Biochemist: The target is an archaeal VapC9 PIN-like domain-containing protein: MALSAGEPVPDLLIDACGWVAVVDARINIDLEIERTIGPANWILPAQAKEEIERLAKARNDLLLDLLTTRVTVIDSEDGHTDDVLVHLAQRLEAPVLTVDKNLKRRLTAVGCAYLEVVRDRSLRLVD

The starting antibody Fv is: VH: QITLKESGPTLVKPTQTLTLTCTFSGFISNKSLVVFSWIRQPPGKALEWLASIKLEGKKYYNPSLKSRLTVTKDTSKNQVVLTMTNMDPVDTATYYCARGRFLLLEYWGQGTLVTVSS VL: DIQMTQSPSSLSTSVGDRVTITCRASQDIGIGVAWYQQKPGKAPKLLIYDADSLHSGVASRFSGSGSGTDFTFTISSLQPEDVATYFCQQYYKLPPTFGQGTKLEIK

Predicted complex (target, then binder):
């Protein structure tokens, strides 16, 4: 990885609904990611990027748009966002930031972890 | 099932270097999220975090002790190793290896008492 | 460094009593608190994480609550095997730090 001279950091995959939930809950995402999984590379599928950009414009919400400057975008996978996220989570052995109940069930079924939004402006790592 | 066991000397003289080995077992999923930590507890006192190492290699040290500590791993041997230089009698403690999520200490070894005296 | 202050430092109660131990953080740490049990001569055992989540295999009489700076650990009905020192730990920021502990005894 070009970001580390010797040792890699884990990837974190971001679902659009997860980022929206983080912004709406006023979570300090840098601190909560570090507390739960440590420093991580933020990875965003291209389709999720488009979803966030549309929502940011519709909501006139600059905090939503700021995500796109902080991530590495992956545009190498075709299909629905949820299918791409499950496939990438398995391939990269990476947790997914999401609040989507169906996606959480699919991730658990294949032995992948996720970060979810919980009470008191916090994230929780599951698995 | 997950197990951890600390091994190394139980008596060390002042100024010597302590080397402790944690041998672990059990299936590991989500390797990028697994962290091993070294913690010590002087007799009758609070626990003190020393160092952590992610299974994938990134290392973290207690800033107050950083110049004296080295943590390494050998995943082919299922081992994590702590080295602490320039030991002093105040470093007498039970030393624990633990595994968990980032800095959450989910599973602990039994600990090993290290006495530092002349 | 974030200081964790526990109270009381020791407690002596009877079997069946409700036990309450508190921990205060020197700054807002969200829910980044764990509680451990350490029986004499043994390694600590994780009981509660994320302030209120029960770790796998831990008896349901143990619970936790709180967020921000004030956290509470509770044993709903004290059992003889609960004689131990209990302590909190923050894992909100490096370095993780521990409370000094609460020694729990049976009258």
């Amino acid at each position: 990885m070009a970001l580390s001279a010797g040792e890699p950091v884990p990837d974190l995959l971001i679902d659009a609904c997860g980022w929206v939930a983080v912004v709406d809950a006023r979570i300090n995402i840098d601190l909560e990611i570090e507390r739960t999984i440590g420093p991580a590379n933020w990875i965003l599928p291209a389709q999720a990027k488009e979803e966030i950009e549309r929502l940011a414009k519709a909501r006139n919400d600059l905090l939503l748009d700021l995500l796109t400057t902080r991530v590495t975008v992956i545009d190498s996978e075709d299909g629905h966002t949820d299918d791409v996220l499950v496939h990438l989570a398995q391939r990269l052995e990476a947790p997914v930031l999401t609040v989507d109940k169906n996606l959480k069930r699919r991730l658990t079924a294949v032995g992948c972890a996720y970060l979810e939004v919980v009470r008191d402006r916090s994230l929780r790592l599951v698995d | 099932q997950i197990t951890l066991k600390e091994s190394g000397p139980t008596l060390v003289k002042p100024t010597q270097t302590l080397t402790l080995t944690c041998t672990f077992s059990g299936f590991i999923s989500n390797k990028s999220l697994v962290v091993f930590s070294w913690i010590r507890q002087p007799p009758g006192k609070a626990l003190e975090w020393l160092a952590s190492i992610k299974l994938e290699g990134k290392k973290y040290y207690n800033p107050s002790l950083k110049s004296r500590l080295t943590v390494t791993k050998d995943t082919s041997k299922n081992q994590v190793v702590l080295t602490m230089t320039n030991m002093d009698p105040v470093d007498t403690a039970t030393y624990y290896c633990a595994r968990g999520r980032f800095l959450l200490l989910e599973y602990w070894g039994q600990g090993t008492l290290v006495t530092v005296s002349s | 460094d974030i200081q964790m202050t526990q109270s009381p430092s020791s407690l002596s109660t009877s079997v069946g009593d409700r036990v309450t131990i508190t921990c205060r953080a020197s700054q807002d740490i969200g829910i980044g608190v764990a509680w451990y049990q350490q029986k004499p001569g043994k390694a600590p055992k994780l009981l509660i994480y994320d302030a209120d989540s029960l770790h796998s295999g831990v008896a349901s009489r143990f619970s936790g609550s709180g967020s921000g700076t004030d956290f509470t650990f509770t044993i709903s009905s004290l059992q003889p095997e609960d004689v131990a020192t209990y302590f909190c730990q923050q894992y909100y920021k490096l370095p993780p730090t521990f409370g000094q502990g609460t020694k729990l005894e049976i009258k």

Structural biologist: All the structures and outcomes here are computed, and none has been confirmed by experiment.

Biochemist: Numbering each chain sequentially, what do heavy-chain Ser32Val and Phe102Tyr do?

Structural biologist: Predicted affinity is about the same, so the start remains the baseline. In CDR-H1, valine keeps contact with target Pro10 but loses serine's hydrogen bond to the target's Glu93 backbone. In CDR-H3, tyrosine adds target Pro39 to the ring's contacts with Glu34, Ile37 and Gly38. Heavy-chain Lys54 also loses its bond to the target's Ile37 backbone, so gains and losses may cancel.

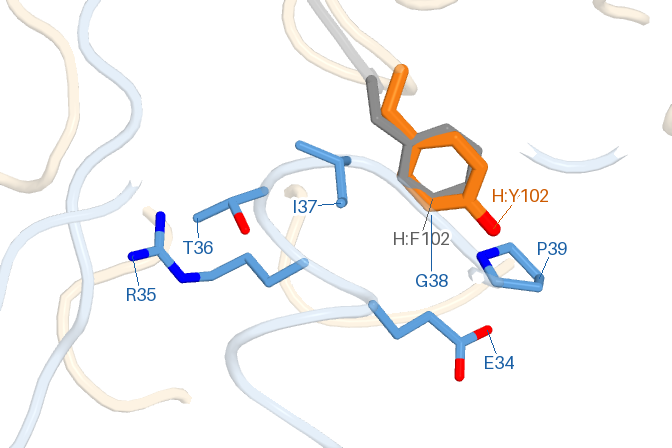
Heavy-chain Phe102Tyr, with the old side chain gray, the new one orange and target Glu34 through Pro39 blue. Throughout, dashed lines are the polar contacts of just the one model drawn; the text follows the consensus of the predictions, so the two can differ.

Biochemist: What about light-chain Ala51Ser, in CDR-L2?

Structural biologist: Predicted binding is essentially unchanged, and alanine stays. Either small side chain only grazes target Arg119.

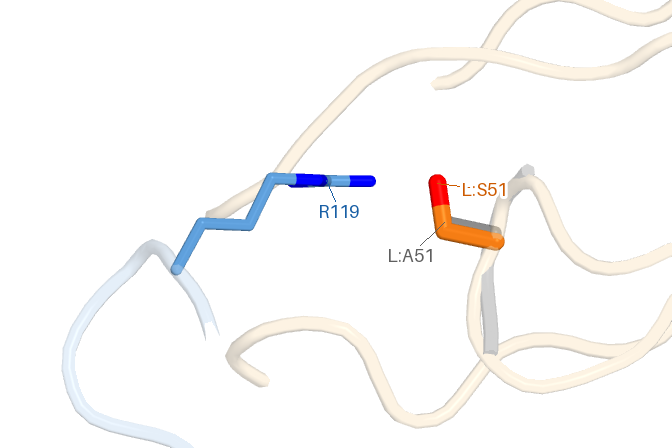
Light-chain Ala51Ser beside target Arg119.

Biochemist: And heavy-chain Ser29Arg with Glu56Lys?

Structural biologist: This variant is predicted to improve binding and becomes the baseline. Ser29 in CDR-H1 has no stable contact, whereas arginine reaches target Gly111 and Asp127. In CDR-H2, Glu56 merely brushes target Glu7 and Pro8, while lysine forms a salt bridge with target Glu93. Positive charge plausibly suits this acidic surface, though neither edit can take sole credit.

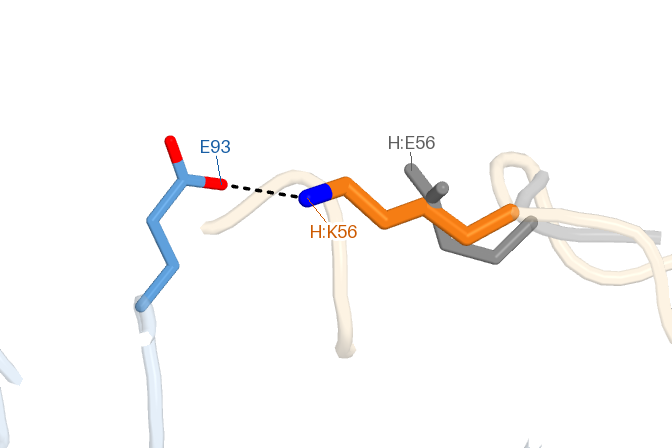
Heavy-chain Glu56Lys with target Glu93.

Biochemist: How does heavy-chain Asn30Phe fare, in CDR-H1?

Structural biologist: Predicted affinity falls, so it is dropped. Asparagine hardly engages the target, while phenylalanine rests against its Glu93, Cys112 and Ala113. Despite some gains nearby, heavy-chain Ser32 and Lys56 lose their polar links to target Glu93, and heavy-chain Leu33 leaves target Leu125. The bulky ring seems to displace its neighbours.

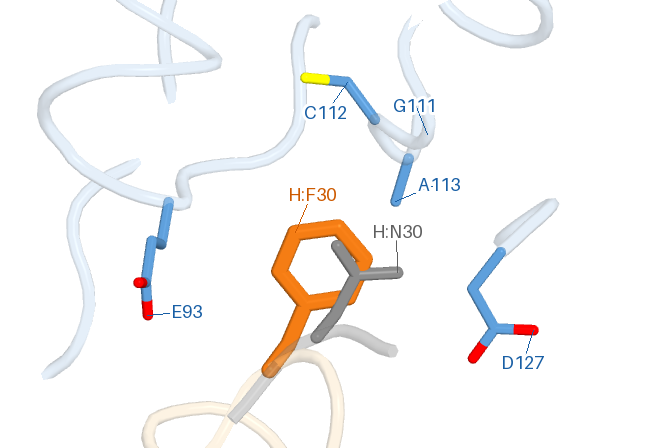
Heavy-chain Asn30Phe among target Glu93, Cys112 and Ala113.

Biochemist: What happens with heavy-chain Arg101Asp and light-chain Ile31Asn?

Structural biologist: They are predicted to impair binding severely, and neither is kept. In the baseline, Arg101 in CDR-H3 lies against target Leu125 and hydrogen-bonds to its backbone, while Ile31 in CDR-L1 contacts target Ser122. The variant cannot be placed reliably on the target. Charge reversal, lost hydrophobic surface or both could be responsible.

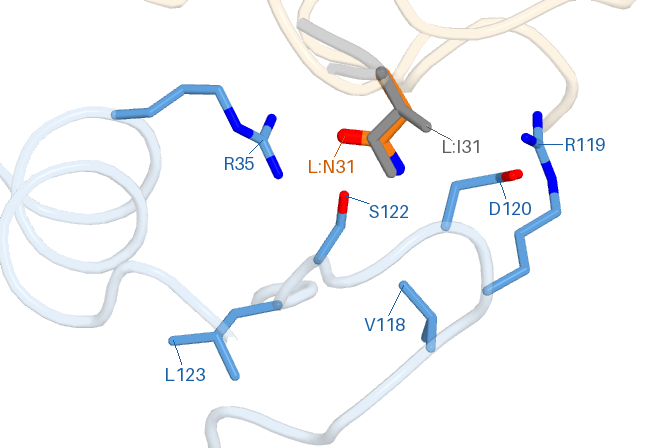
Light-chain Ile31Asn, laid onto the baseline's pose, near target Arg35 and Ser122.

Biochemist: And heavy-chain Lys31Gly with light-chain Ala51Val?

Structural biologist: Predicted affinity falls, and the baseline stands. Before and after, heavy-chain position 31 only skims target Glu93, as light-chain position 51 does target Arg119, so their own contacts explain little. Light-chain framework Ser67 loses its hydrogen bond and packing with target Asp120, which suggests an indirect effect.

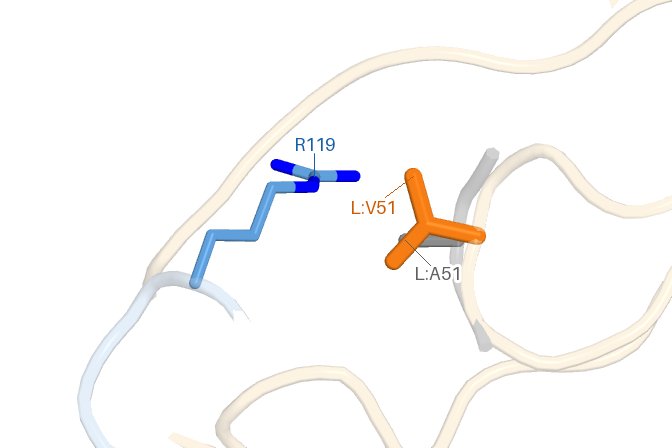
Light-chain Ala51Val next to target Arg119.

Biochemist: What does light-chain Ile31Glu do alone?

Structural biologist: Predicted affinity falls sharply, so isoleucine stays. No dependable bound arrangement emerges to show glutamate's contacts. I infer that the spot beside target Ser122 suits a hydrophobic side chain better than a carboxylate, which is costly to pull out of water.

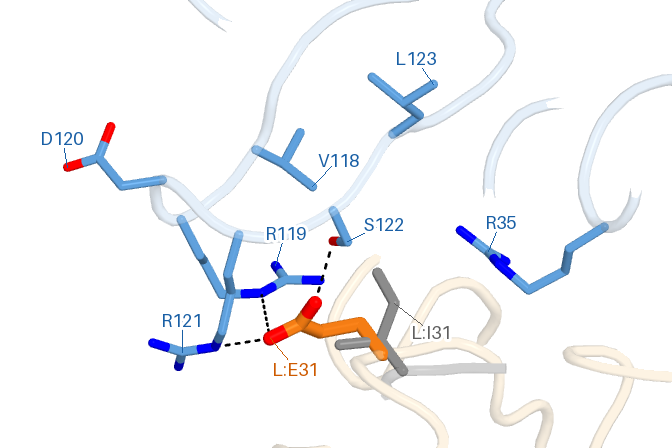
Light-chain Ile31Glu with target Arg35 and Val118 through Leu123.

Biochemist: And light-chain Asp52Phe, in CDR-L2?

Structural biologist: That edit is predicted to impair binding greatly and is set aside. The ring still touches target Arg119 but cannot replace aspartate's salt bridge to it. Light-chain Gly66 and Ser67 lose their hydrogen bonds to target Arg119 and Asp120, and heavy-chain Arg29 leaves target Gly111. The charge pair probably holds this target loop against the framework.

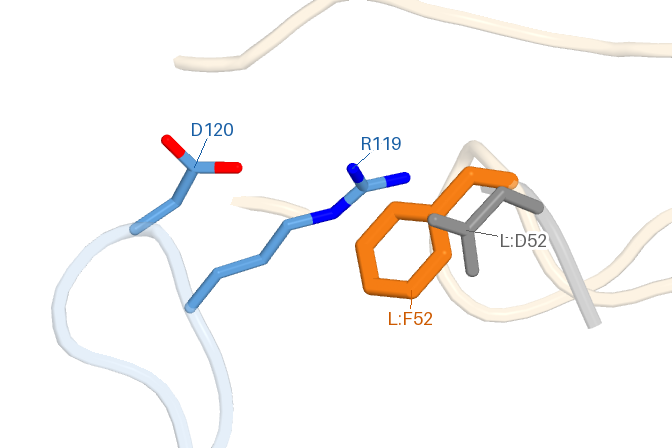
Light-chain Asp52Phe beside target Arg119 and Asp120.

Biochemist: How about heavy-chain Arg29His with Phe102Leu?

Structural biologist: There is a large fall in predicted affinity, so both are discarded. Histidine is shorter and less often charged than the arginine reaching target Gly111 and Asp127, and leucine lacks the ring covering target Glu34, Ile37 and Gly38. Either could matter, but the modelled complex is too uncertain to tell.

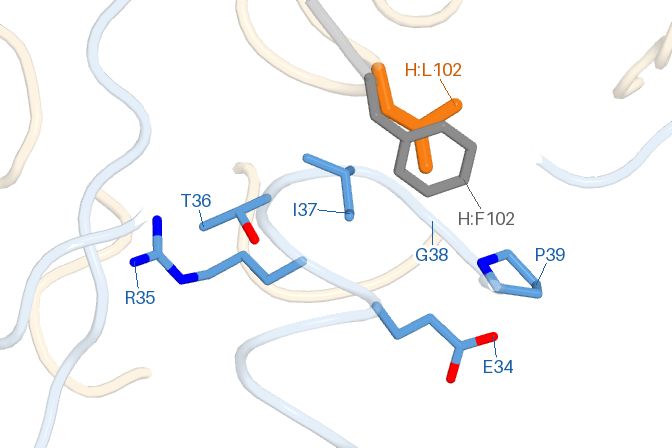
Heavy-chain Phe102Leu alongside target Glu34 through Pro39.

Biochemist: What comes of heavy-chain Lys58Gly with Phe102Tyr?

Structural biologist: Predicted affinity rises, and both edits enter the baseline. Tyrosine again extends the ring's reach to target Pro39. In CDR-H2, glycine gives up lysine's packing against target Glu7 and Val9. Heavy-chain Tyr60 leaves target Pro39, and heavy-chain Lys54 and light-chain Ser67 lose hydrogen bonds, so contacts alone don't explain the gain. Since tyrosine makes no net difference alongside Ser32Val, either glycine helps here or valine masks a benefit there.

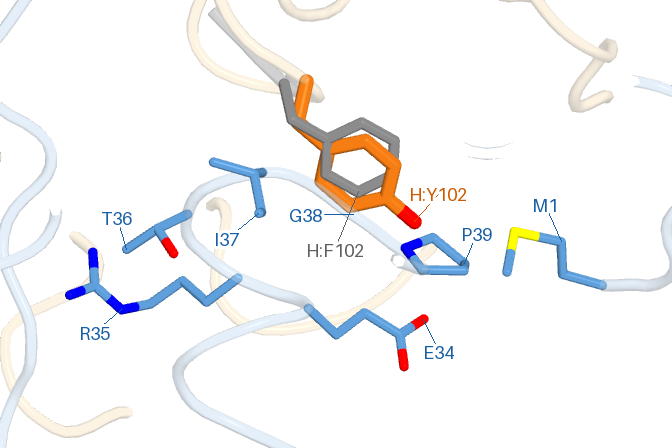
Heavy-chain Phe102Tyr with target Met1 and Glu34 through Pro39.

Biochemist: And heavy-chain Arg101Met with light-chain Asp50Trp?

Structural biologist: The pair is predicted to impair binding heavily and is not carried forward. In this baseline, Arg101 bonds to the target's Leu125 backbone and pairs with its Asp127, while Asp50 in CDR-L2 forms salt bridges with target Arg35 and Arg124. The variant has no trustworthy placement, but neutral replacements cannot make those charge pairs, which is a likely cause.

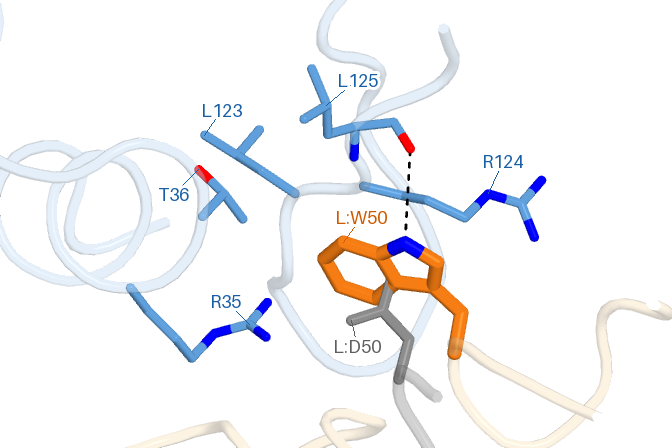
Light-chain Asp50Trp near target Arg35 and Arg124.

Biochemist: What about heavy-chain Lys54Asn, in CDR-H2?

Structural biologist: It is predicted to improve binding and joins the baseline. Lysine by now only grazes target Pro10 and Pro39, whereas asparagine hydrogen-bonds to the target's Pro8 backbone. Heavy-chain Lys56 trades its salt bridge with target Glu93 for a bond to the target's Val9 backbone, and light-chain Tyr92 picks up target Leu31. The shorter amide may let CDR-H2 settle along the target's N-terminal loop.

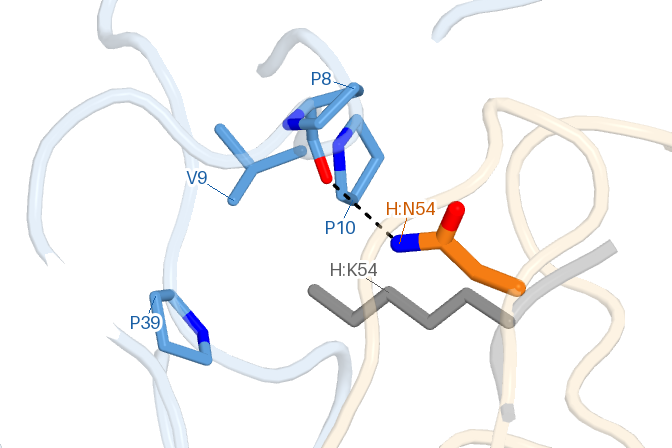
Heavy-chain Lys54Asn with target Pro8, Val9, Pro10 and Pro39.

Biochemist: And heavy-chain Lys31His with Tyr102Lys?

Structural biologist: Predicted affinity falls steeply, leaving the baseline in place. Either residue at 31 makes only glancing contact with target Glu93. Lys102 forms a salt bridge with target Glu34 and retains target Ile37 and Gly38, but loses Pro39. I suspect the new charge pair cannot make up for the ring, although the histidine may contribute.

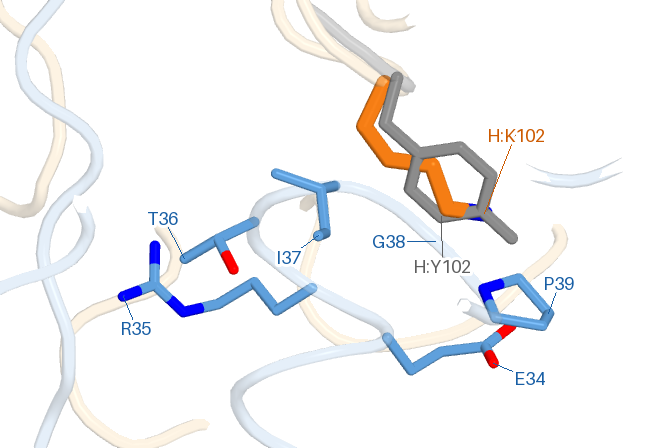
Heavy-chain Tyr102Lys beside target Glu34 through Pro39.

Biochemist: How do heavy-chain Gly57Pro and light-chain Leu94Ile compare?

Structural biologist: Predicted affinity holds level, and neither is adopted. Position 57 in CDR-H2 stays at the fringe, near target Pro8. In CDR-L3, isoleucine loses leucine's faint contact with target Ala2. Neither seems to carry much of the interface.

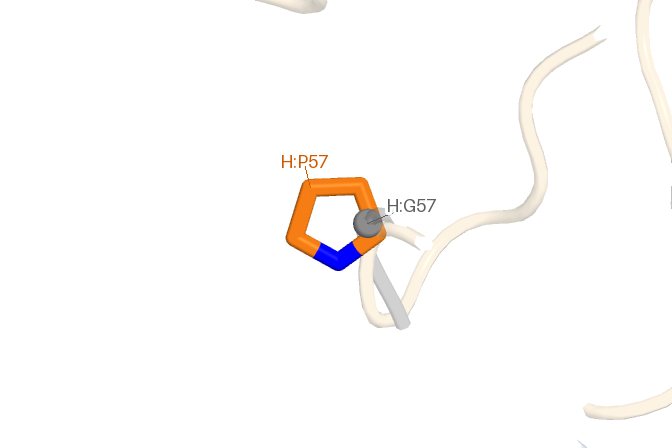
Heavy-chain Gly57Pro, with no target residue close enough to draw.

Biochemist: And light-chain Ser53Phe with Tyr92Trp?

Structural biologist: There is little change in predicted binding, so the baseline stays. In CDR-L2, phenylalanine leans on target Arg124, which serine scarcely reaches. In CDR-L3, tryptophan keeps target Leu31 and adds target Arg35. Extra contact from larger rings apparently brings no net benefit here.

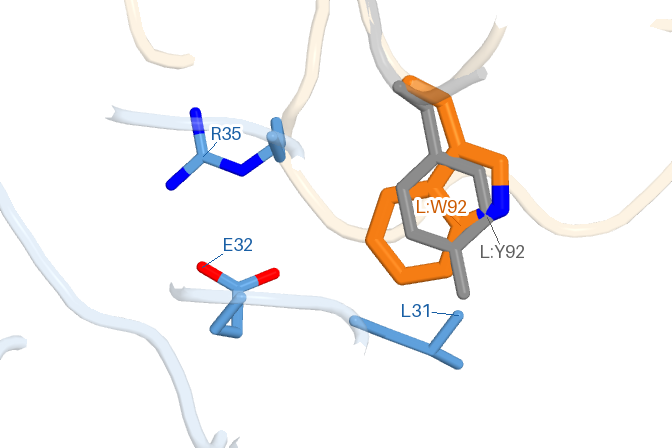
Light-chain Tyr92Trp with target Leu31, Glu32 and Arg35.

Biochemist: What about heavy-chain Tyr102Arg with light-chain Leu94Phe?

Structural biologist: This variant is predicted to impair binding markedly and is dropped. Arginine makes a salt bridge and a backbone hydrogen bond with target Glu34 and contacts target Thr36, Ile37 and Gly38, but loses Pro39. Phe94 finds no lasting contact, where leucine brushes target Ala2. As with lysine, losing the ring at 102 is the likelier cause, though that edit is not isolated.

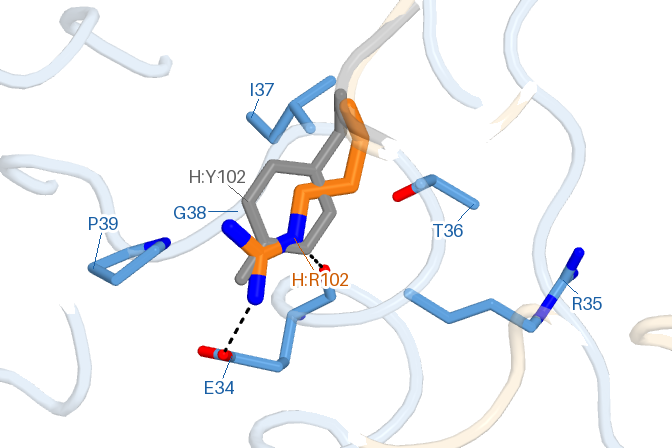
Heavy-chain Tyr102Arg alongside target Glu34 through Pro39.

Biochemist: Which design comes out best overall?

Structural biologist: The one carrying heavy-chain Ser29Arg, Lys54Asn, Glu56Lys, Lys58Gly and Phe102Tyr, with the light chain unchanged. Its predicted affinity is far above the start's, and its interface is modelled with confidence.

Its sequence is: VH: QITLKESGPTLVKPTQTLTLTCTFSGFIRNKSLVVFSWIRQPPGKALEWLASINLKGGKYYNPSLKSRLTVTKDTSKNQVVLTMTNMDPVDTATYYCARGRYLLLEYWGQGTLVTVSS VL: DIQMTQSPSSLSTSVGDRVTITCRASQDIGIGVAWYQQKPGKAPKLLIYDADSLHSGVASRFSGSGSGTDFTFTISSLQPEDVATYFCQQYYKLPPTFGQGTKLEIK

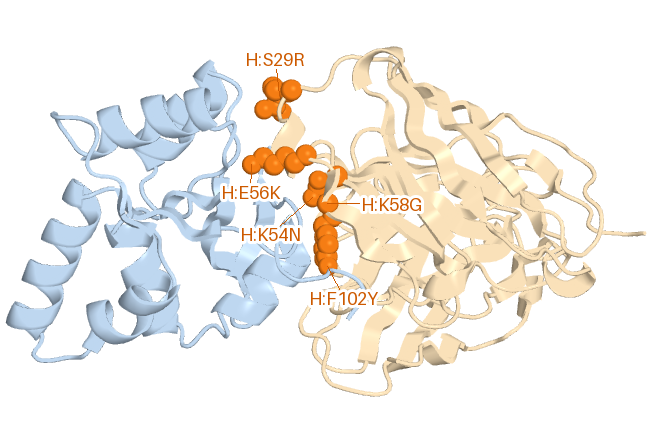
The whole final complex, with the target pale blue, the binder pale orange and side chains that differ from the start as orange spheres.

Biochemist: So what does this target want from a binder?

Structural biologist: On the heavy chain, the predictions favor an aromatic ring at 102 over target Glu34 and Ile37 through Pro39, with hydrophobic Leu33 against target Pro10, Ile37, Pro95 and Leu125. Around these, heavy-chain Arg29, Ser32, Asn54, Lys56 and Arg101 supply hydrogen bonds to the target's backbone, and Lys56 pairs with target Asp11 in the final model.

On the light chain, they favor hydrophobic Ile31 by target Ser122, aromatic residues at 91 and 92 against target Arg35 and Leu31, and acidic Asp50 and Asp52 facing target Arg35 and Arg119.

They argue against a bulky ring at heavy-chain 30, an acid at light-chain 31 and losing the charge at light-chain 52. Paired edits also suggest keeping heavy-chain Arg101 and light-chain Asp50, and not trading the ring at heavy-chain 102, even for a salt bridge.